# Mutating a nanobody against the ribonuclease P protein component

Our target was the ribonuclease P protein component from the Terrabacteria group.

Target sequence: MRRVVKREHRILKNEQFQNIIKNGKLTKTPLCYGYFAPNELETLRVGVAVSKKIGNAVTRNKIKRQIKAIVRPYIKTHTGDFIIVAKKEINNSSFGDLVDAIAKIFDSNGD

Starting nanobody, numbered sequentially along the chain: DVQLVESGGGLVQPGGSLRLSCAASESISSIKLLAWYRQGPGEQRELVAVIFSLGGTIYADSVKGRFTISRDNAKNMVYLLMSNLRPEDTAVYYCNRLRETPWGQGTQVTVSS

Here is the predicted structure of the unmutated complex.
């Protein structure tokens, strides 16, 4: 089931989340930060963080859905743990800008 | 650098279909991301669809369910099949590598009301 971001491809525990942010390799883009740590699973796991400062729950959930949809194709080509943290600038960005930013994160690590 | 040439545009009625083609000057099998963009009158160029080397796809919300991007690595071609066309789909359509800057001439699609 590689075409859907299922539980096996999501970082679900807060402790894993915080550890990757503290210790992972950072890639900066105009719209988001990407944190990467290798894993022993030969699989891609992705976490998405959208702060309450970005917007209300509807806005944050829309952003999370967009990011997850863009990430899904990378399941076939990448492994490791990635956390994608939205920046405020994401609110004024195009869909294409977000696709470009996420591509930069995945070009840097995990393939 | 790979050169990408768009073709297949034309005048079409609302609800109609059209297939755009993008011919590459060299092998595309190693190109990870290929994309269609469009630019309507007085508008900024916007991403329409992306296709990955292994066949994964991403679509803008405005075209999801109506447009299909595909690639034929053997023929060095990228396609955009557009169905259920609407006047707001009127634009010049461009094929490009994601994050590459030289744009071709594009191909005009006009959906008449």
């Amino acid at each position: 089931m590689r075409r859907v971001v299922k539980r096996e491809h999501r970082i679900l525990k807060n402790e894993q989340f915080q550890n990757i942010i503290k210790n992972g390799k950072l890639t900066k883009t105009p719209l988001c930060y990407g944190y990467f740590a290798p894993n022993e699973l030969e699989t891609l796991r992705v976490g998405v963080a959208v702060s309450k400062k970005i917007g209300n729950a509807v806005t944050r959930n829309k952003i999370k859905r967009q990011i997850k949809a863009i990430v899904r194709p990378y399941i076939k080509t990448h492994t490791g743990d990635f956390i994608i943290v939205a920046k405020k600038e994401i609110n004024n960005s195009s869909f294409g800008d977000l696709v470009d930013a996420i591509a930069k994160i995945f070009d840097s690590n995990g393939d | 650098d790979v050169q990408l040439v768009e073709s297949g545009g034309g005048l079409v009625q609302p609800g109609g279909s059209l297939r755009l083609s993008c011919a590459a000057s060299e092998s595309i099998s190693s190109i990870k991301l290929l994309a269609w963009y469009r630019q309507g009158p007085g508008e900024q160029r916007e991403l329409v669809a992306v296709i990955f080397s292994l066949g994964g796809t991403i679509y803008a919300d405005s075209v999801k369910g109506r447009f299909t991007i595909s690639r034929d690595n053997a023929k060095n071609m990228v396609y955009l099949l557009m169905s259920n066309l609407r006047p707001e789909d009127t634009a010049v359509y461009y094929c490009n590598r994601l994050r590459e800057t030289p744009w071709g001439q594009g191909t005009q699609v006009t959906v008449s009301s």

Every structure and binding effect you will meet here was predicted by computation, and none was measured.

## 1. L98N

We began in the nanobody's CDR3, where L98 rested against the target's V99. With L98N, predicted affinity fell far below that of the parent, our best design so far. The mutant could not be placed reliably on the target, but a polar amide was probably a poor partner for valine.

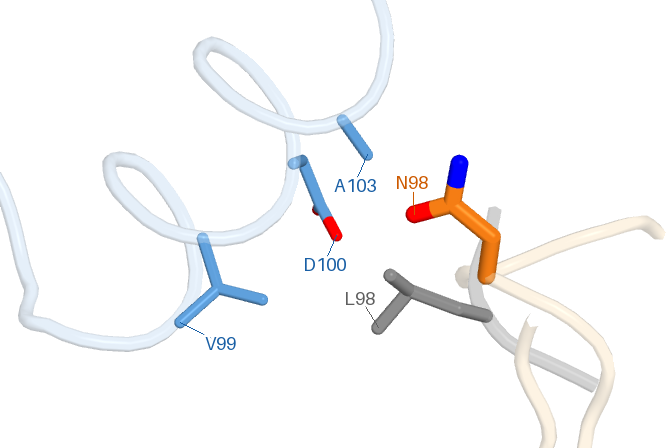
L98N near the target's V99, D100 and A103, with the old side chain gray, the new one orange and target residues blue. The close-ups each come from a single predicted structure, whose polar contacts are dashed; the description keeps to bonds found in a majority of the models.

## 2. L98F

Next, that same leucine beside the target's V99 became phenylalanine. Mutant and parent came out about equal in the prediction, and we kept leucine. The ring touched the target's V99 and D100. Elsewhere, the binder's L54 gained a backbone hydrogen bond to target K76, while its K32 lost a salt bridge to target D111. This position seemed to need hydrophobicity more than an exact shape.

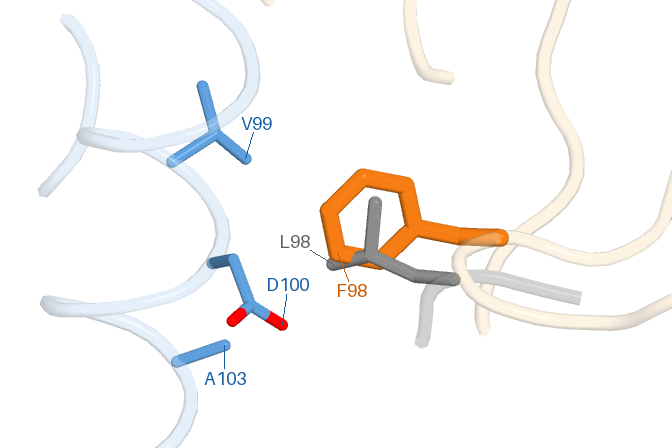
L98F beside the target's V99, D100 and A103.

## 3. R99K

One residue along, the binder's R99 lay against the target's D100 and formed a salt bridge with D107. According to the prediction, R99K made the binder worse at holding the target. Lysine kept the D100 contact but lost the bridge. Positive charge alone was apparently insufficient, perhaps because arginine reaches farther.

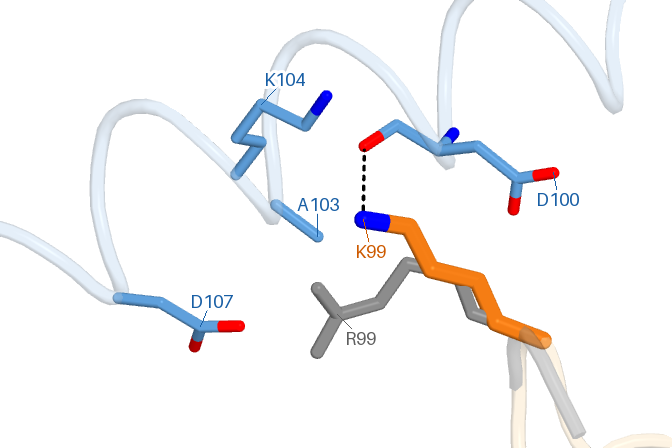
R99K with the target's D100, A103, K104 and D107.

## 4. I58L

In CDR2, I58 sat on a hydrophobic patch formed by the target's I70, P73 and F95. I58L appeared to improve modelled binding, and it became the parent. Leucine kept I70 and P73 but traded F95 for V99. Since the two side chains are isomers, the benefit probably came from shape: leucine branches farther from the backbone.

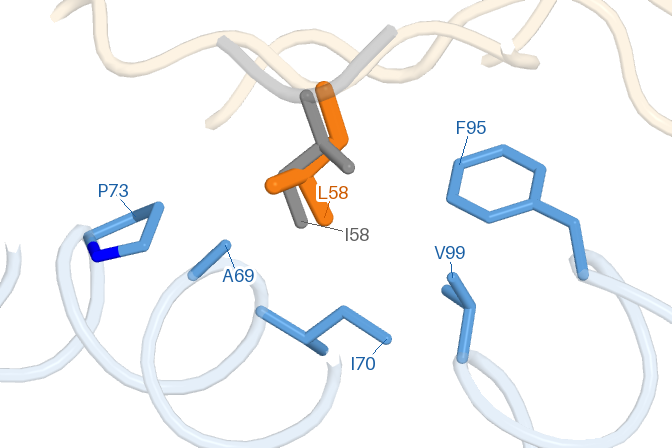
I58L among the target's A69, I70, P73, F95 and V99.

## 5. F52I

Also in CDR2, F52 leaned on the target's P73 and Y74. F52I greatly weakened predicted binding, and the parent stood. With no dependable model of the complex, we could only infer that isoleucine failed to replace the flat aromatic face that suits proline and tyrosine rings.

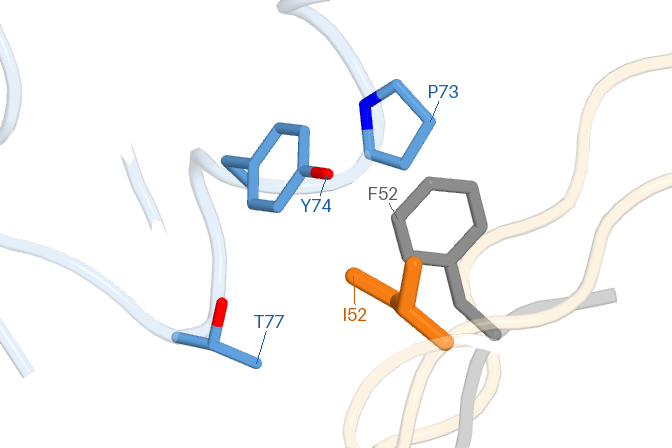
F52I next to the target's P73, Y74 and T77.

## 6. L58F

We returned to the binder's L58, in contact with the target's I70, P73 and V99, and tried phenylalanine. Predicted affinity dropped far below the parent's, so leucine stayed. The mutant's placement was uncertain, but a rigid ring may have been too bulky where isoleucine and leucine had fitted.

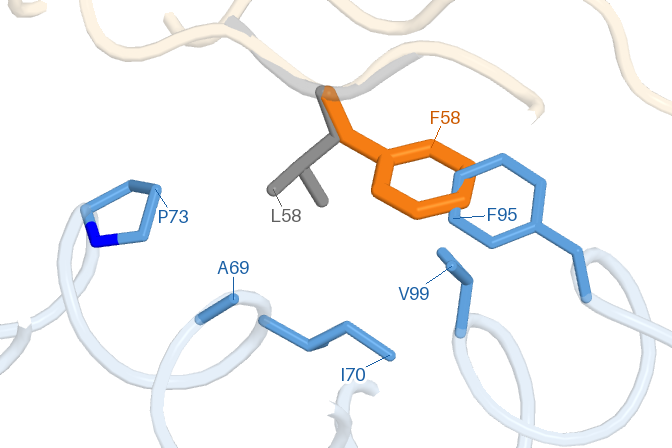
L58F, laid onto the parent's pose, with the target's A69, I70, P73, F95 and V99.

## 7. T57K

The neighboring CDR2 residue, T57, only grazed the target's P73. Set against the parent, T57K was roughly equivalent in the prediction and was not kept. Lysine made the same faint contact, so its charge presumably found no partner.

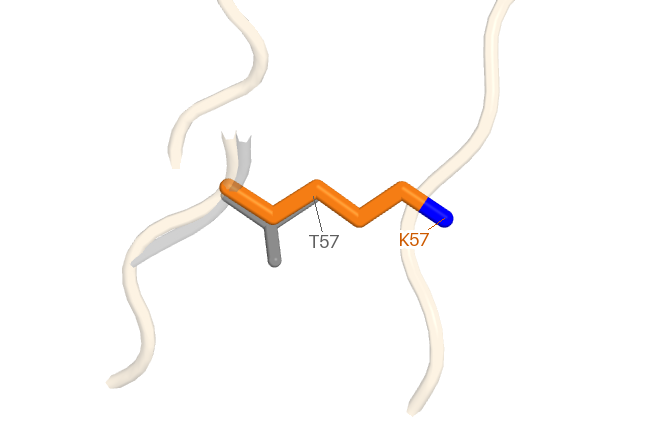
T57K, with no target residue close enough to be drawn.

## 8. L54F

The binder's L54, in CDR2, lay against the target's K76 and T77. The prediction said L54F left the binder far worse at holding on. Phenylalanine kept T77 but contacted P73 in place of K76. Leucine may have fitted along the lysine's hydrocarbon stem in a way the larger ring could not.

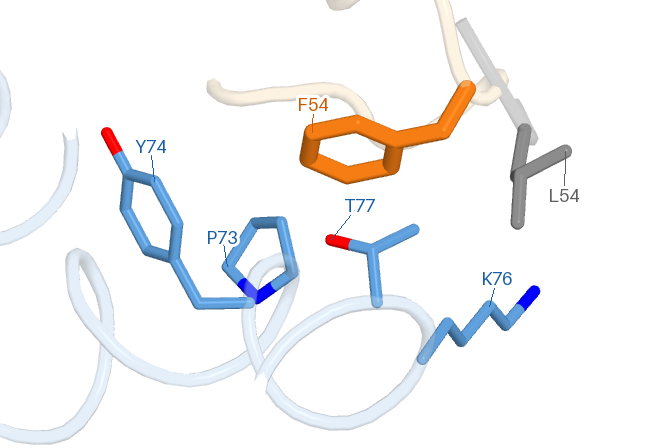
L54F near the target's P73, Y74, K76 and T77.

## 9. R99G

In the current parent, the binder's R99 touched the target's D100 and K104 and bridged to D107. R99G appeared to impair modelled binding, so arginine remained. Glycine left only a marginal contact with D100. Both replacements here had lost the D107 bridge, which pointed to that bridge as arginine's likely contribution.

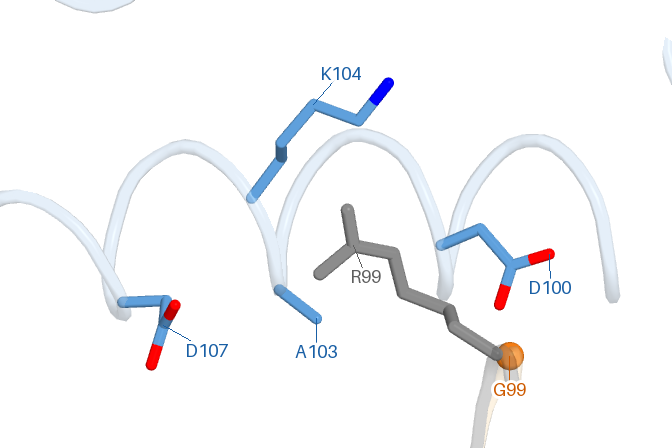
R99G with the target's D100, A103, K104 and D107.

## 10. Y59Q

Y59, in CDR2, just brushed the target's F95. Y59Q left predicted binding essentially unchanged, and we stayed with tyrosine. Glutamine was equally peripheral, suggesting that the aromatic ring had contributed little.

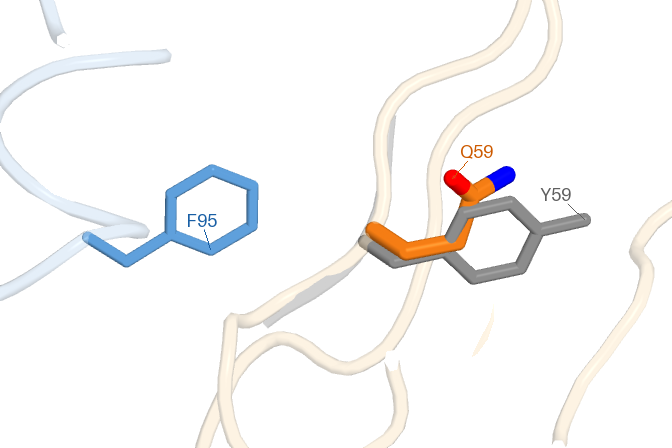
Y59Q beside the target's F95.

## 11. L58R

Then arginine took the place of the binder's L58, against the target's I70, P73 and V99. Predicted affinity was sharply diminished relative to the parent. No trustworthy pose emerged, though pressing a long, charged side chain into a hydrophobic patch would plausibly be costly.

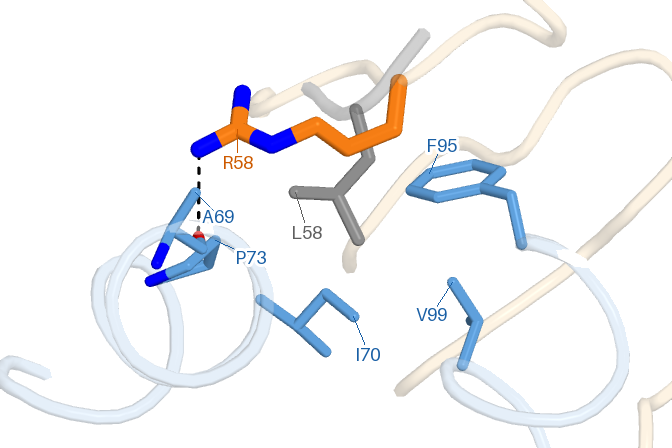
L58R among the target's A69, I70, P73, F95 and V99.

## 12. G56D

G56, in CDR2, had no side chain and hardly met the target's P73. G56D came out ahead in the prediction and joined I58L in the new parent. Aspartate contacted the target's P73 and K76, forming a salt bridge with the lysine. That charge pairing probably explained the gain, even though the binder's L58 lost touch with target V99.

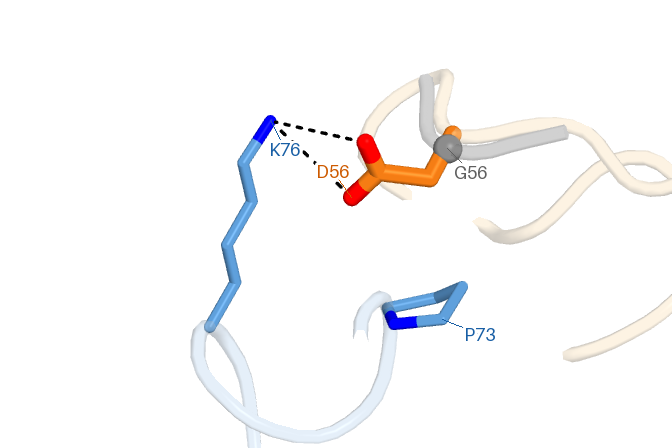
G56D with the target's P73 and K76.

## 13. L54G

Next we removed the side chain of the binder's L54, which lay on the target's K76 and T77. By the prediction, L54G loosened the binder's hold, and leucine stayed. Glycine scarcely reached K76. Taken with L54F, this suggested that the site favored a medium-sized hydrophobic side chain.

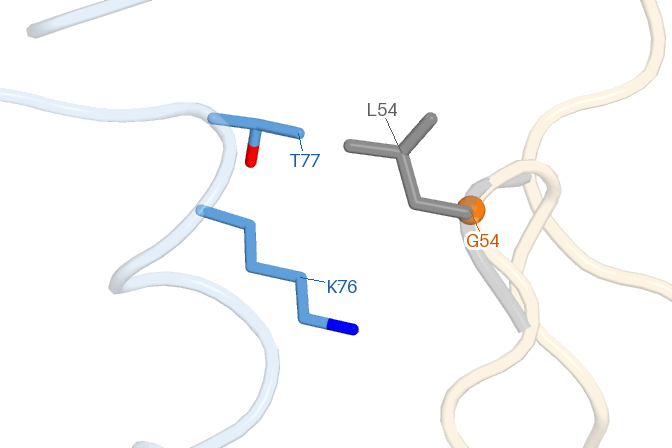
L54G near the target's K76 and T77.

## 14. Y59F

Y59F took the hydroxyl off the binder's tyrosine that skimmed the target's F95. It appeared to have no real effect on modelled binding and was not adopted. Phenylalanine made the same glancing contact, so the hydroxyl seemed dispensable.

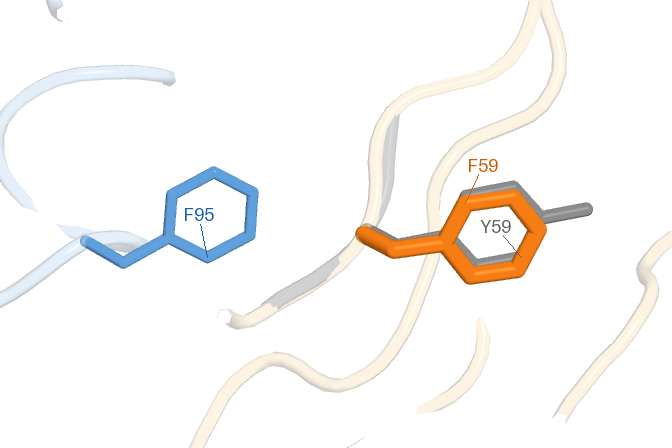
Y59F beside the target's F95.

## 15. D56W

The binder's D56, which touched the target's P73 and bridged to K76, now became tryptophan. D56W severely weakened predicted binding, so we retained aspartate. Tryptophan contacted the target's R72 and P73 but gave up K76. The lost salt bridge probably mattered, and the ring's bulk may have added to the cost.

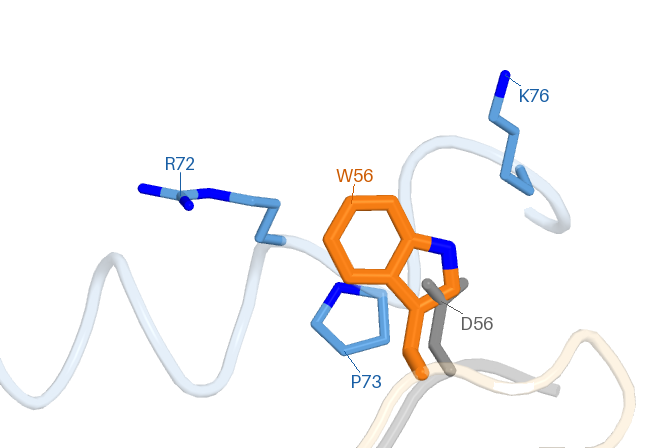
D56W with the target's R72, P73 and K76.

## 16. L33R

Over in CDR1, L33 made only slight contact with the target's Y74. With L33R, predicted affinity improved over the parent, and the mutation was carried forward. Arginine formed a salt bridge with the target's D107, and the binder's neighboring K32 gained one to the same aspartate. An underused hydrophobic position had apparently become a useful charged one, though we could not separate the effects of these bridges.

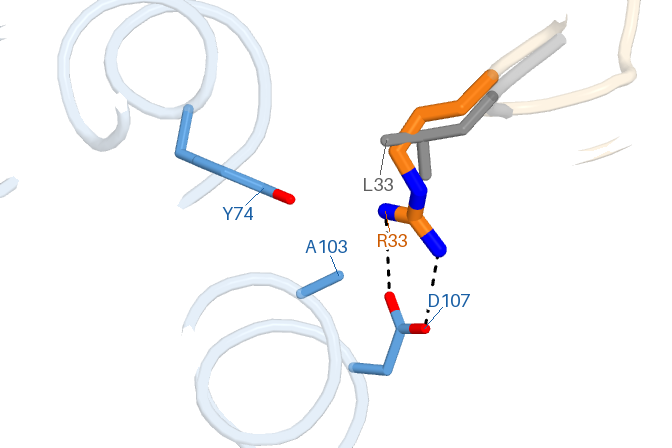
L33R near the target's Y74, A103 and D107.

## 17. Y59F

On this new parent, the binder's Y59 still only skirted the target's F95, and Y59F was tried again. The prediction put mutant and parent about level, so tyrosine remained. The contact stayed faint, consistent with a side chain at the edge of the interface.

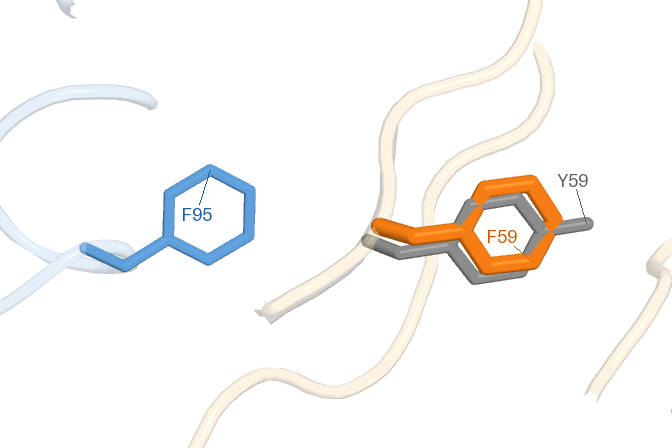
Y59F and the target's F95.

## What this target wants from a binder

The best design carried L33R/G56D/I58L. It was predicted to bind far better than the starting nanobody, and its interface was modelled with confidence.

Final sequence: DVQLVESGGGLVQPGGSLRLSCAASESISSIKRLAWYRQGPGEQRELVAVIFSLGDTLYADSVKGRFTISRDNAKNMVYLLMSNLRPEDTAVYYCNRLRETPWGQGTQVTVSS

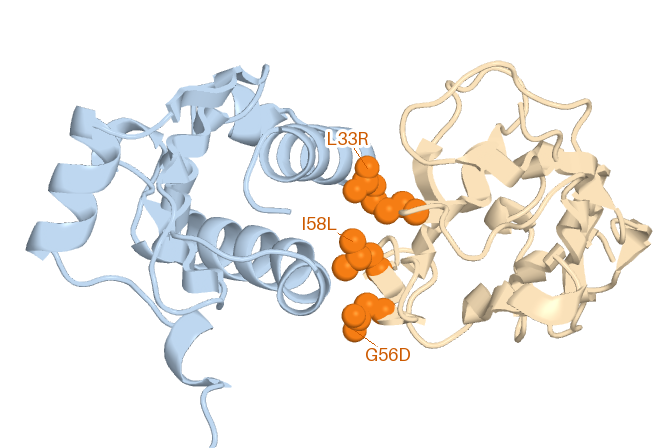
The whole final complex, with the target pale blue, the binder pale orange and the side chains that differ from the start as orange spheres.

So what did the predictions favor? First, they favored well-fitted hydrophobic side chains on the target's helices. That meant an aromatic ring at binder position 52 against the target's P73 and Y74, leucine at 58 against I70 and P73, and leucine at 54 along K76. At 98, either leucine or phenylalanine served against the target's V99. The framework also took part, with L47 on the target's F95, G96 and V99, and A60 on F95, although neither was mutated.

Second, they favored complementary charges around that hydrophobic surface. Aspartate at binder position 56 paired with the target's K76, while the binder's K32, R33 and R99 gathered around the target's D107. At 99, lysine was no substitute for arginine.

Finally, the predictions argued against large rings at binder positions 54, 56 and 58, an amide at 98 and a positive charge at 58. They also disfavored replacing the ring at 52 with isoleucine, or trimming 54 or 99 to glycine. Positions 57 and 59 tolerated the mutations we tried but gained nothing from them. The predicted improvements came from refining the shape of one hydrophobic contact and from placing charges within reach of opposite charges on the target.